# Fitting a minibinder to a methionine-rich helical surface

Methionine is the signature residue of this site. Its flexible, greasy side chain recurs along the helices of the target, a Flavobacteriaceae bacterium protein annotated as a viral A-type inclusion protein. The binder is a 70-residue miniprotein. All structures and binding outcomes here are computer predictions, not measurements.

Target sequence: MKKRALLLFLTLSVISCNFQVNTNKESEDSDEVTMSTVLDIHDEVMPKMSDIAKLSGALKPLITEDSLAQKKFDDLVRAHEEMMNWMQDFGTKFNSDEIMNGAALSKEKQDLLIQEKIAIDQVKETMLSAISNAENFLKEKD

Starting binder: QEGFYVSTEDFIFAVFKNDDGIFVFVYHKDRPVFFQFKDDPEEVVEKLKEKFGDDPDIEKILKLLREFLQ

Modelled complex:
Amino acid sequence: MKKRALLLFLTLSVISCNFQVNTNKESEDSDEVTMSTVLDIHDEVMPKMSDIAKLSGALKPLITEDSLAQKKFDDLVRAHEEMMNWMQDFGTKFNSDEIMNGAALSKEKQDLLIQEKIAIDQVKETMLSAISNAENFLKEKD
Amino acid sequence: QEGFYVSTEDFIFAVFKNDDGIFVFVYHKDRPVFFQFKDDPEEVVEKLKEKFGDDPDIEKILKLLREFLQ
Repeated sequence: MKKRALLLFLTLSVISCNFQVNTNKESEDSDEVTMSTVLDIHDEVMPKMSDIAKLSGALKPLITEDSLAQKKFDDLVRAHEEMMNWMQDFGTKFNSDEIMNGAALSKEKQDLLIQEKIAIDQVKETMLSAISNAENFLKEKD
Repeated sequence: QEGFYVSTEDFIFAVFKNDDGIFVFVYHKDRPVFFQFKDDPEEVVEKLKEKFGDDPDIEKILKLLREFLQ
């Protein structure tokens, strides 16, 4: 079983503020990572798995003669694998009530959730970059 | 890592099996659904059929799922 050693010290930024005009001295206490925070990111990028499949199919005829096409294809495959790995790992850490029904998280699981948010952010970056690079490459070939 | 992934026009399915059970992530028309089951593949198939039985792609997906869970 793989051991994940993520630095817990990535800072939790205070991101959310009320939209109040000018110098609002009261900062919102809403930088907490929730299940919705993590699932919203996953839900945003999961449909992009279809784009990965389509782009991989478009690249596959080119990969034996074009090393750049091979690189883009490999990047898409890696991006697909990273999302699959994330989902498998996530599913071992949280149960259905926690994921779908709003069940409260223990302190330990809240800490895990913060790490999962960092991980899904990385998956998102990998997927969107691989997709964009493949799209640009294919437009150049057209 | 061991998993099963299928994408159709209206579905994205990702299915995993481990010591804790069978986990199913589904995006149906961009709406997420999650299921967790114990080690009973027929319960998985029955629940998915019940939830998504009106969609024309579901029988194809369930056939592949049975093969994976076997």

Each round applies one or more mutations to the template, the best design so far, and is judged against it. The first template has no reliably predicted position on the target.

## The binder's sheet and the target's helices

Round 1 combines E2D in strand 1 with F34I in strand 4, and predicted affinity falls. Neither design settles convincingly on the target, so contacts cannot explain the result. Both mutations are dropped.

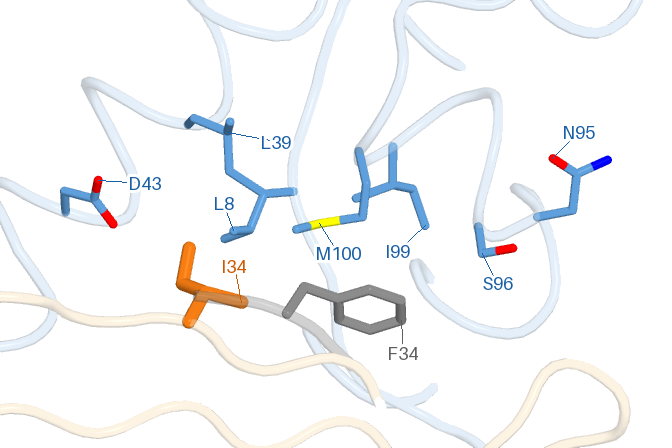
F34I near target Leu39, Ile99 and Met100, with the old side chain gray, the new one orange and target residues blue. In every panel, a dashed line is a polar contact in that particular model; the discussion ignores those that don't recur across predictions.

Round 2 makes F25W in strand 3, for a large predicted gain. The binder now has a defined placement, with its Trp25 against target Leu39, His42, Met87 and Phe90. Tryptophan's double ring offers more surface than phenylalanine, which probably lets it anchor the sheet on this mostly hydrophobic patch. This design becomes the template.

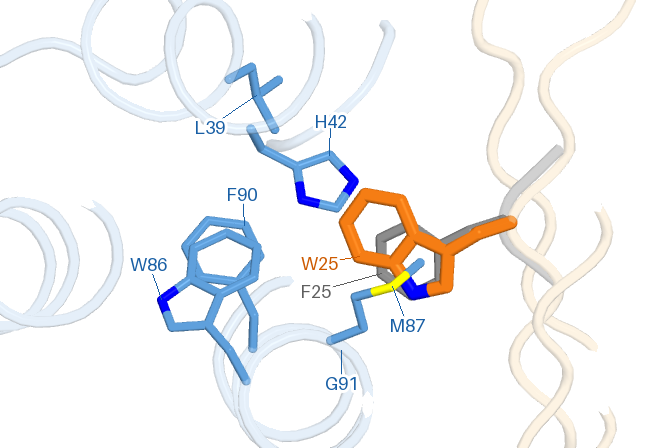
F25W with target Leu39, His42, Met87 and Phe90.

## Strand 4 and the surface around target Met100

Round 3 tries F34Y, which is expected to reduce affinity. Binder Phe34 lies against target Gly91, Ser96, Ile99 and Met100, whereas tyrosine keeps only Ile99 and Met100. Binder Gln1 reaches target Gln88, but Trp25 loses target Leu39. The added hydroxyl may shift how the ring sits. The template is unchanged.

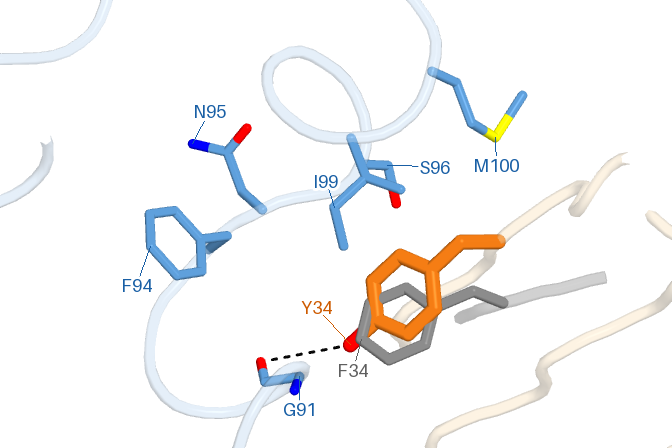
F34Y with target Gly91, Ser96, Ile99 and Met100.

In round 4, I12Y in strand 2 accompanies F34Y, and predicted affinity falls sharply. Binder Tyr12 extends isoleucine's contact with target Met46 to Met49 and Met84, while Tyr34 behaves as before. However, binder Tyr5 loses target Met49, and binder Ala14 loses target Met84 and Met87. The loss exceeds that of F34Y alone, suggesting that Tyr12 crowds its neighbors in this template. Neither mutation is kept.

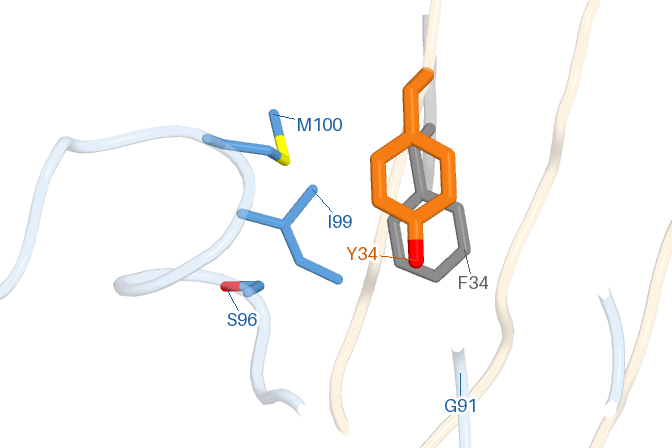
F34Y with target Gly91, Ser96, Ile99 and Met100.

## Strand 1, with strand 4

Round 5 makes S7A in strand 1, and predicted affinity holds steady. Removing the hydroxyl costs a hydrogen bond to target Ser50, and alanine finds no lasting partner. Such a bond may be worth little when water can satisfy both groups instead. The template keeps serine.

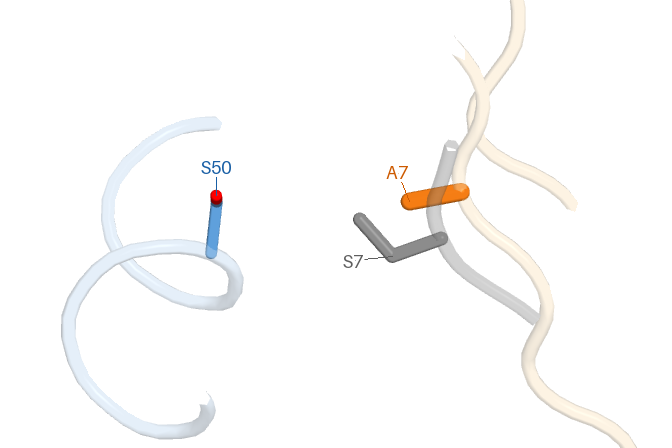
S7A with target Ser50.

Round 6 brings together Q1S at the binder's N-terminus, S7A and F34Y, for a predicted loss. A glancing contact with target Gln88 disappears, as does the bond to target Ser50. Binder Tyr34 touches target Leu39, Ile99 and Met100 but again gives up Gly91 and Ser96. The result resembles F34Y alone, and all three mutations are discarded.

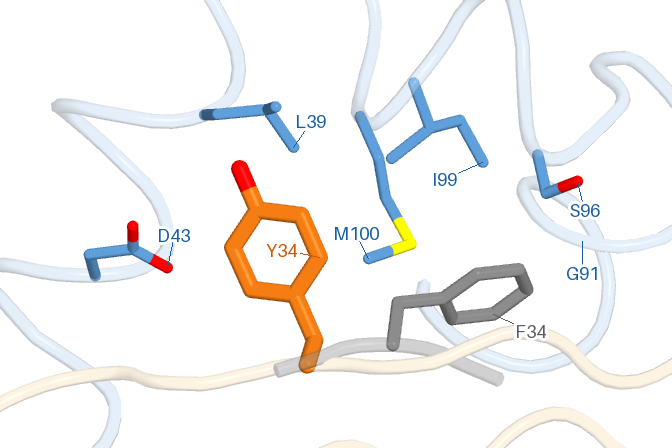
F34Y with target Leu39, Gly91, Ser96, Ile99 and Met100.

Round 7 pairs G3S in strand 1 with F34Y, and predicted affinity rises. Binder Ser3 only grazes target Met84, as glycine does, and Tyr34 retains just target Met100, so contacts do not explain the gain. Since F34Y alone is unfavorable on the same template, G3S appears to make the difference, perhaps by stiffening the strand. Both mutations enter the template.

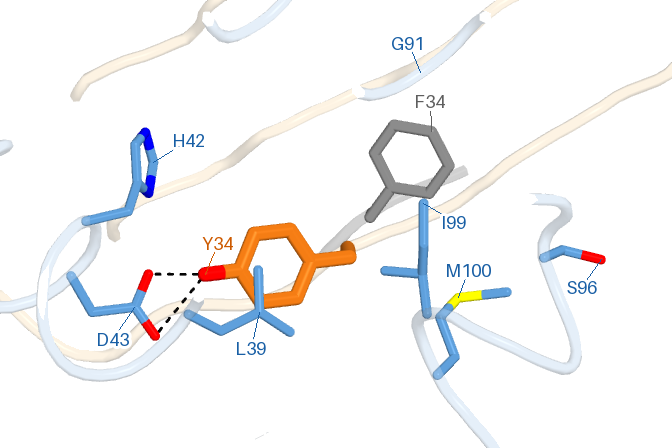
F34Y with target Leu39, Gly91, Ile99 and Met100.

## The sheet over target Met46 and Met84

Round 8 introduces I12V and the loop mutation D20L, which together are expected to reduce affinity. Binder Val12 still meets target Met46, and Leu20 rests on target Thr92, which aspartate only skims. Binder Trp25 gains a hydrogen bond to the backbone of target Met87, but binder Tyr27 loses its hydrogen bond to target His42 and its packing against His42 and Asp43. That disturbance may outweigh the gains, though neither mutation can be singled out. The template stands.

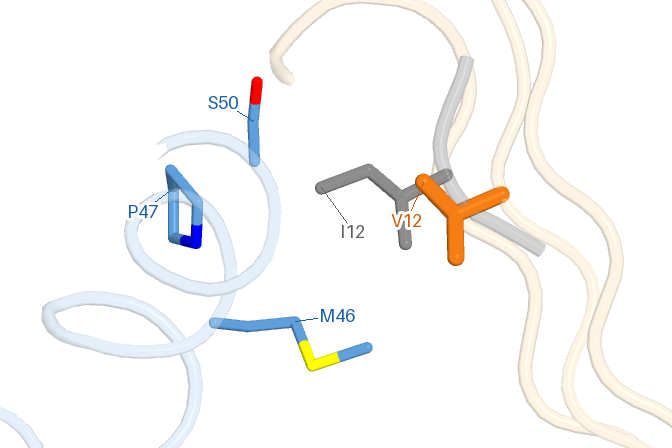
I12V with target Met46, Pro47 and Ser50.

With S3T and A14V, round 9 produces a large predicted loss. Binder position 3 still brushes target Met84, and position 14, in strand 2, still meets target Met84 and Met87. Unchanged partners leave the result unexplained, although both mutations add branched bulk where space may be tight. Neither is retained.

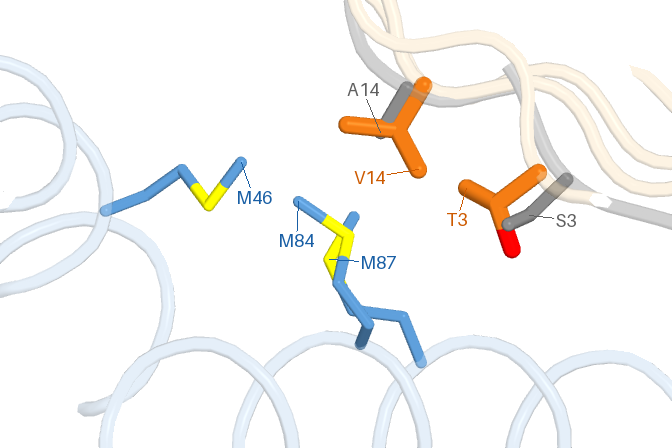
A14V and S3T with target Met46, Met84 and Met87.

Round 10 joins Y5F in strand 1 to F23Q in strand 3, giving a predicted gain. Binder Phe5 keeps tyrosine's contacts with target Met49, His80 and Met84, so the hydroxyl seems dispensable. Where binder Phe23 touches only target Gly91, glutamine also lies against target Gln88 and hydrogen-bonds to its backbone. The binder shifts, separating Trp25 from target Leu39 and Tyr27 from target His42. The new bond is a plausible benefit, but the mutations are untested separately. Both are carried forward.

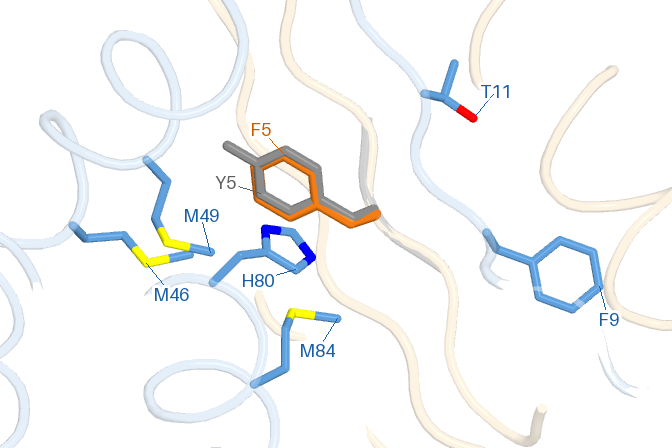
Y5F with target Met49, His80 and Met84, the old binder overlaid on the new pose.

## The patches around target Met87 and Asp43

In round 11, W25H comes with L64F in the binder's second helix, and predicted affinity falls. Binder His25 keeps target Met87 but loses tryptophan's contacts with His42 and Phe90. Target Gln88 trades packing with binder Gln23 for Gln1. Position 64 stays clear of the target, so the smaller, more polar ring is the likelier cause, though an effect on the binder's fold is possible. The template keeps Trp25 and Leu64.

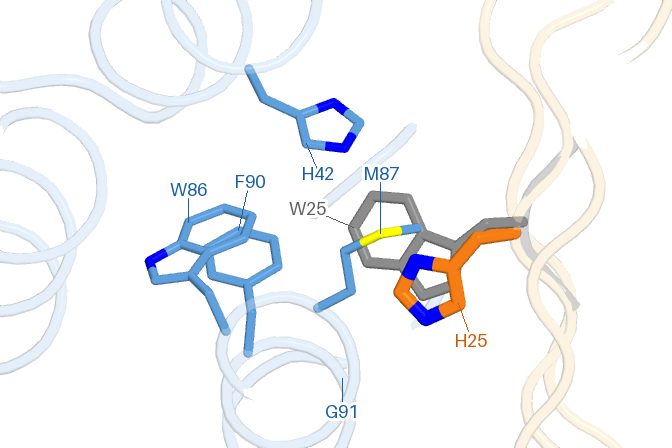
W25H with target His42, Met87 and Phe90.

Round 12 combines Q1S, V6I in strand 1 and P32L in strand 4, and the set is expected to enhance affinity. Binder Ser1 gains a hydrogen bond to target Gln88, while position 6 remains off the interface. Proline at binder position 32 rests against target Asp43; leucine instead makes a backbone hydrogen bond to it and reaches target Met100. Unlike proline, leucine has a backbone NH to donate, which may help.

The binder shifts again: its Tyr27 recovers target His42 and its Phe35 meets target Gly91, while Ser7 loses target Ser50 and Ala14 leaves target Met84 and Met87. All three mutations join the template, with their separate effects unresolved.

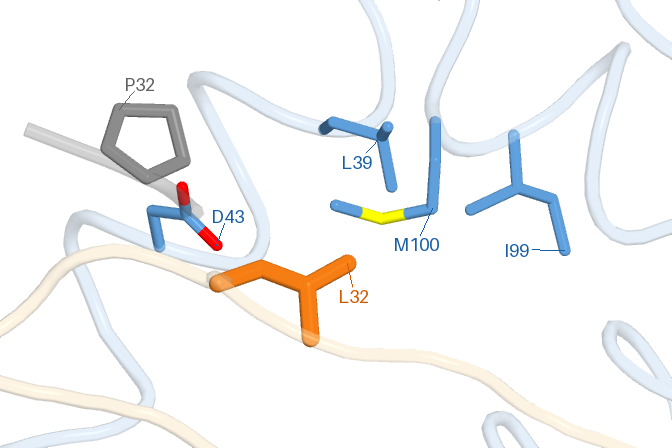
P32L with target Leu39, Asp43, Ile99 and Met100.

Round 13 tests F16M in strand 2 with L32K, and the predicted loss is large. Binder Phe16 spans target Met84, Met87 and Gln88, but methionine loses Met84. Binder Lys32 gives up both the backbone bond and target Met100, only grazing Asp43 despite its opposite charge. The binder adopts a different pose, possibly because two hydrophobic supports weaken together. Both mutations are dropped.

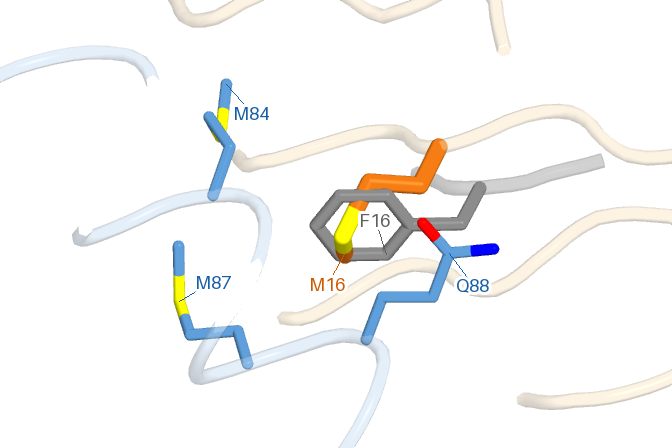
F16M with target Met84, Met87 and Gln88.

## The edge near target Met46 and the sheet's periphery

Round 14 pairs F4L in strand 1 with I12Y, and predicted affinity rises. Binder Leu4 loses phenylalanine's faint contact with target Met84, and Tyr12, like isoleucine, meets only target Met46. Binder Asn18 gains a hydrogen bond to target Gln88 as Ser1 loses one; Trp25 gains target His42, and Phe5 loses target Met49. Unlike in round 4, the tyrosine does not spread to Met49 and Met84, so its effect probably depends on its surroundings. Both mutations go into the template.

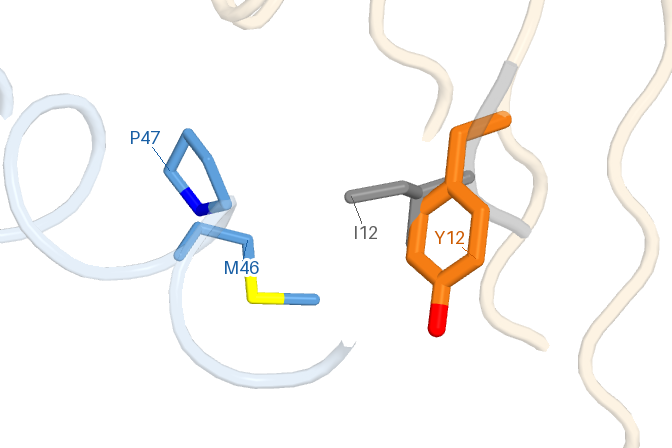
I12Y with target Met46 and Pro47.

Round 15 makes Y27V in strand 3, leaving predicted affinity essentially level. Valine loses tyrosine's hydrogen bond and packing with target His42, keeps Met46 and adds Asp43. As the binder shifts, its Phe5 regains target Met49 and its Tyr12 reaches target Pro47 and Ser50. Meanwhile, binder Asn18 loses its bond and Gln23 its packing with target Gln88, and binder Asp30 leaves target Pro47. These exchanges apparently cancel, and Tyr27 stays.

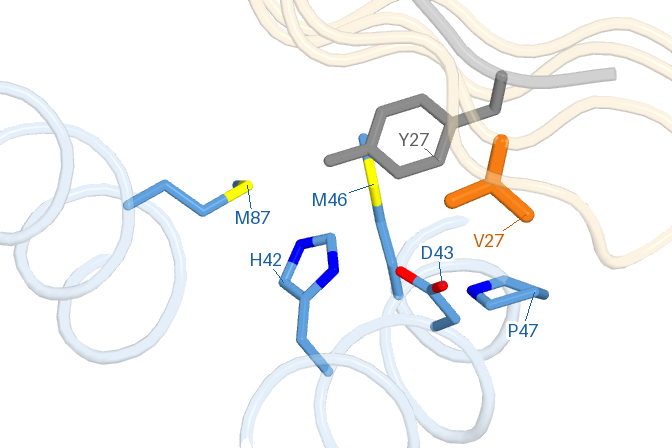
Y27V with target His42, Asp43, Met46 and Pro47.

Round 16 combines S7A, F13L in strand 2 and D39N in a loop, with no appreciable change in predicted affinity. None of these binder positions has a persistent target contact before or after, which fits the neutral result. The template is unchanged.

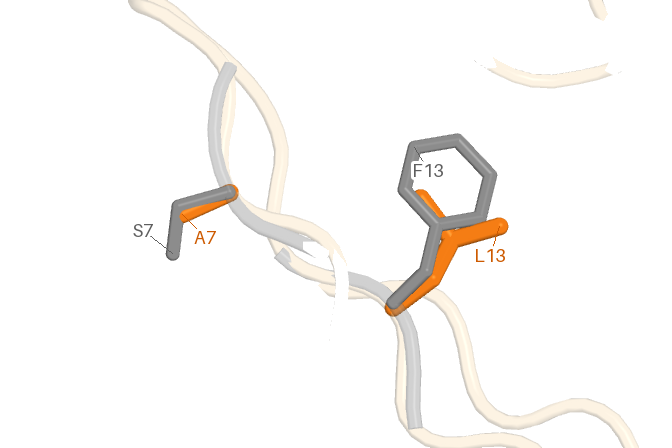
S7A and F13L, with no target residue close enough to draw.

## What the target wants

The best design is the round 14 template, with a confidently modelled interface and a large predicted gain over the start.

Final binder: SESLFISTEDFYFAVFKNDDGIQVWVYHKDRLVYFQFKDDPEEVVEKLKEKFGDDPDIEKILKLLREFLQ

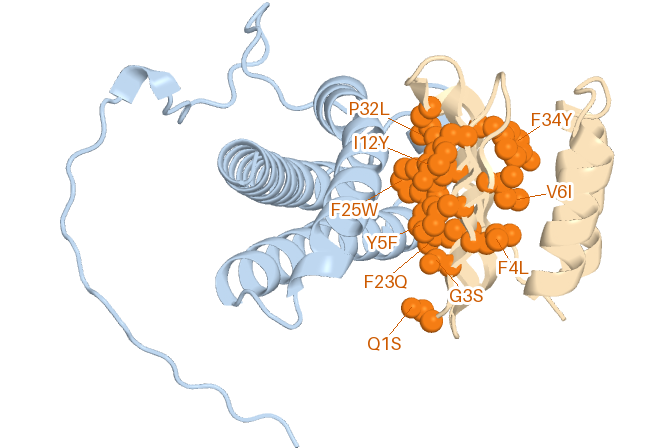
The final complex, with the target pale blue, the binder pale orange and side chains that differ from the start as orange spheres.

The predictions favor a sheet that presents broad hydrophobic side chains to the target's helices. The clearest preference is tryptophan at binder position 25, against target His42, Met87 and Phe90. Around it, binder Phe5 and Phe16 cover target Met84, Tyr12 and Tyr27 cover target Met46, and Leu32 reaches target Met100. Binder Phe35 occupies the surface from target Gly91 to Met100, where position 34 no longer makes steady contact, and binder Phe37 meets target Gly91 and Thr92.

At the rim, the models favor polar partners. Binder Asn18 and Gln23 hydrogen-bond to target Gln88, and the backbone of binder Leu32 bonds to target Asp43. Binder Arg31 forms salt bridges with target Asp40 and Asp43, although it is never varied, and neither are Asn18, Phe35 and Phe37. The hydrogen bonds from binder Ser7 and Tyr27 can each be given up without a clear predicted cost.

The predictions argue against a smaller ring at binder position 25, branched side chains at 3 and 14 together, and methionine at 16 combined with lysine at 32. Tyrosine at 12 or 34 appears in both predicted gains and losses, so each is best judged alongside its neighbors and the pose it produces.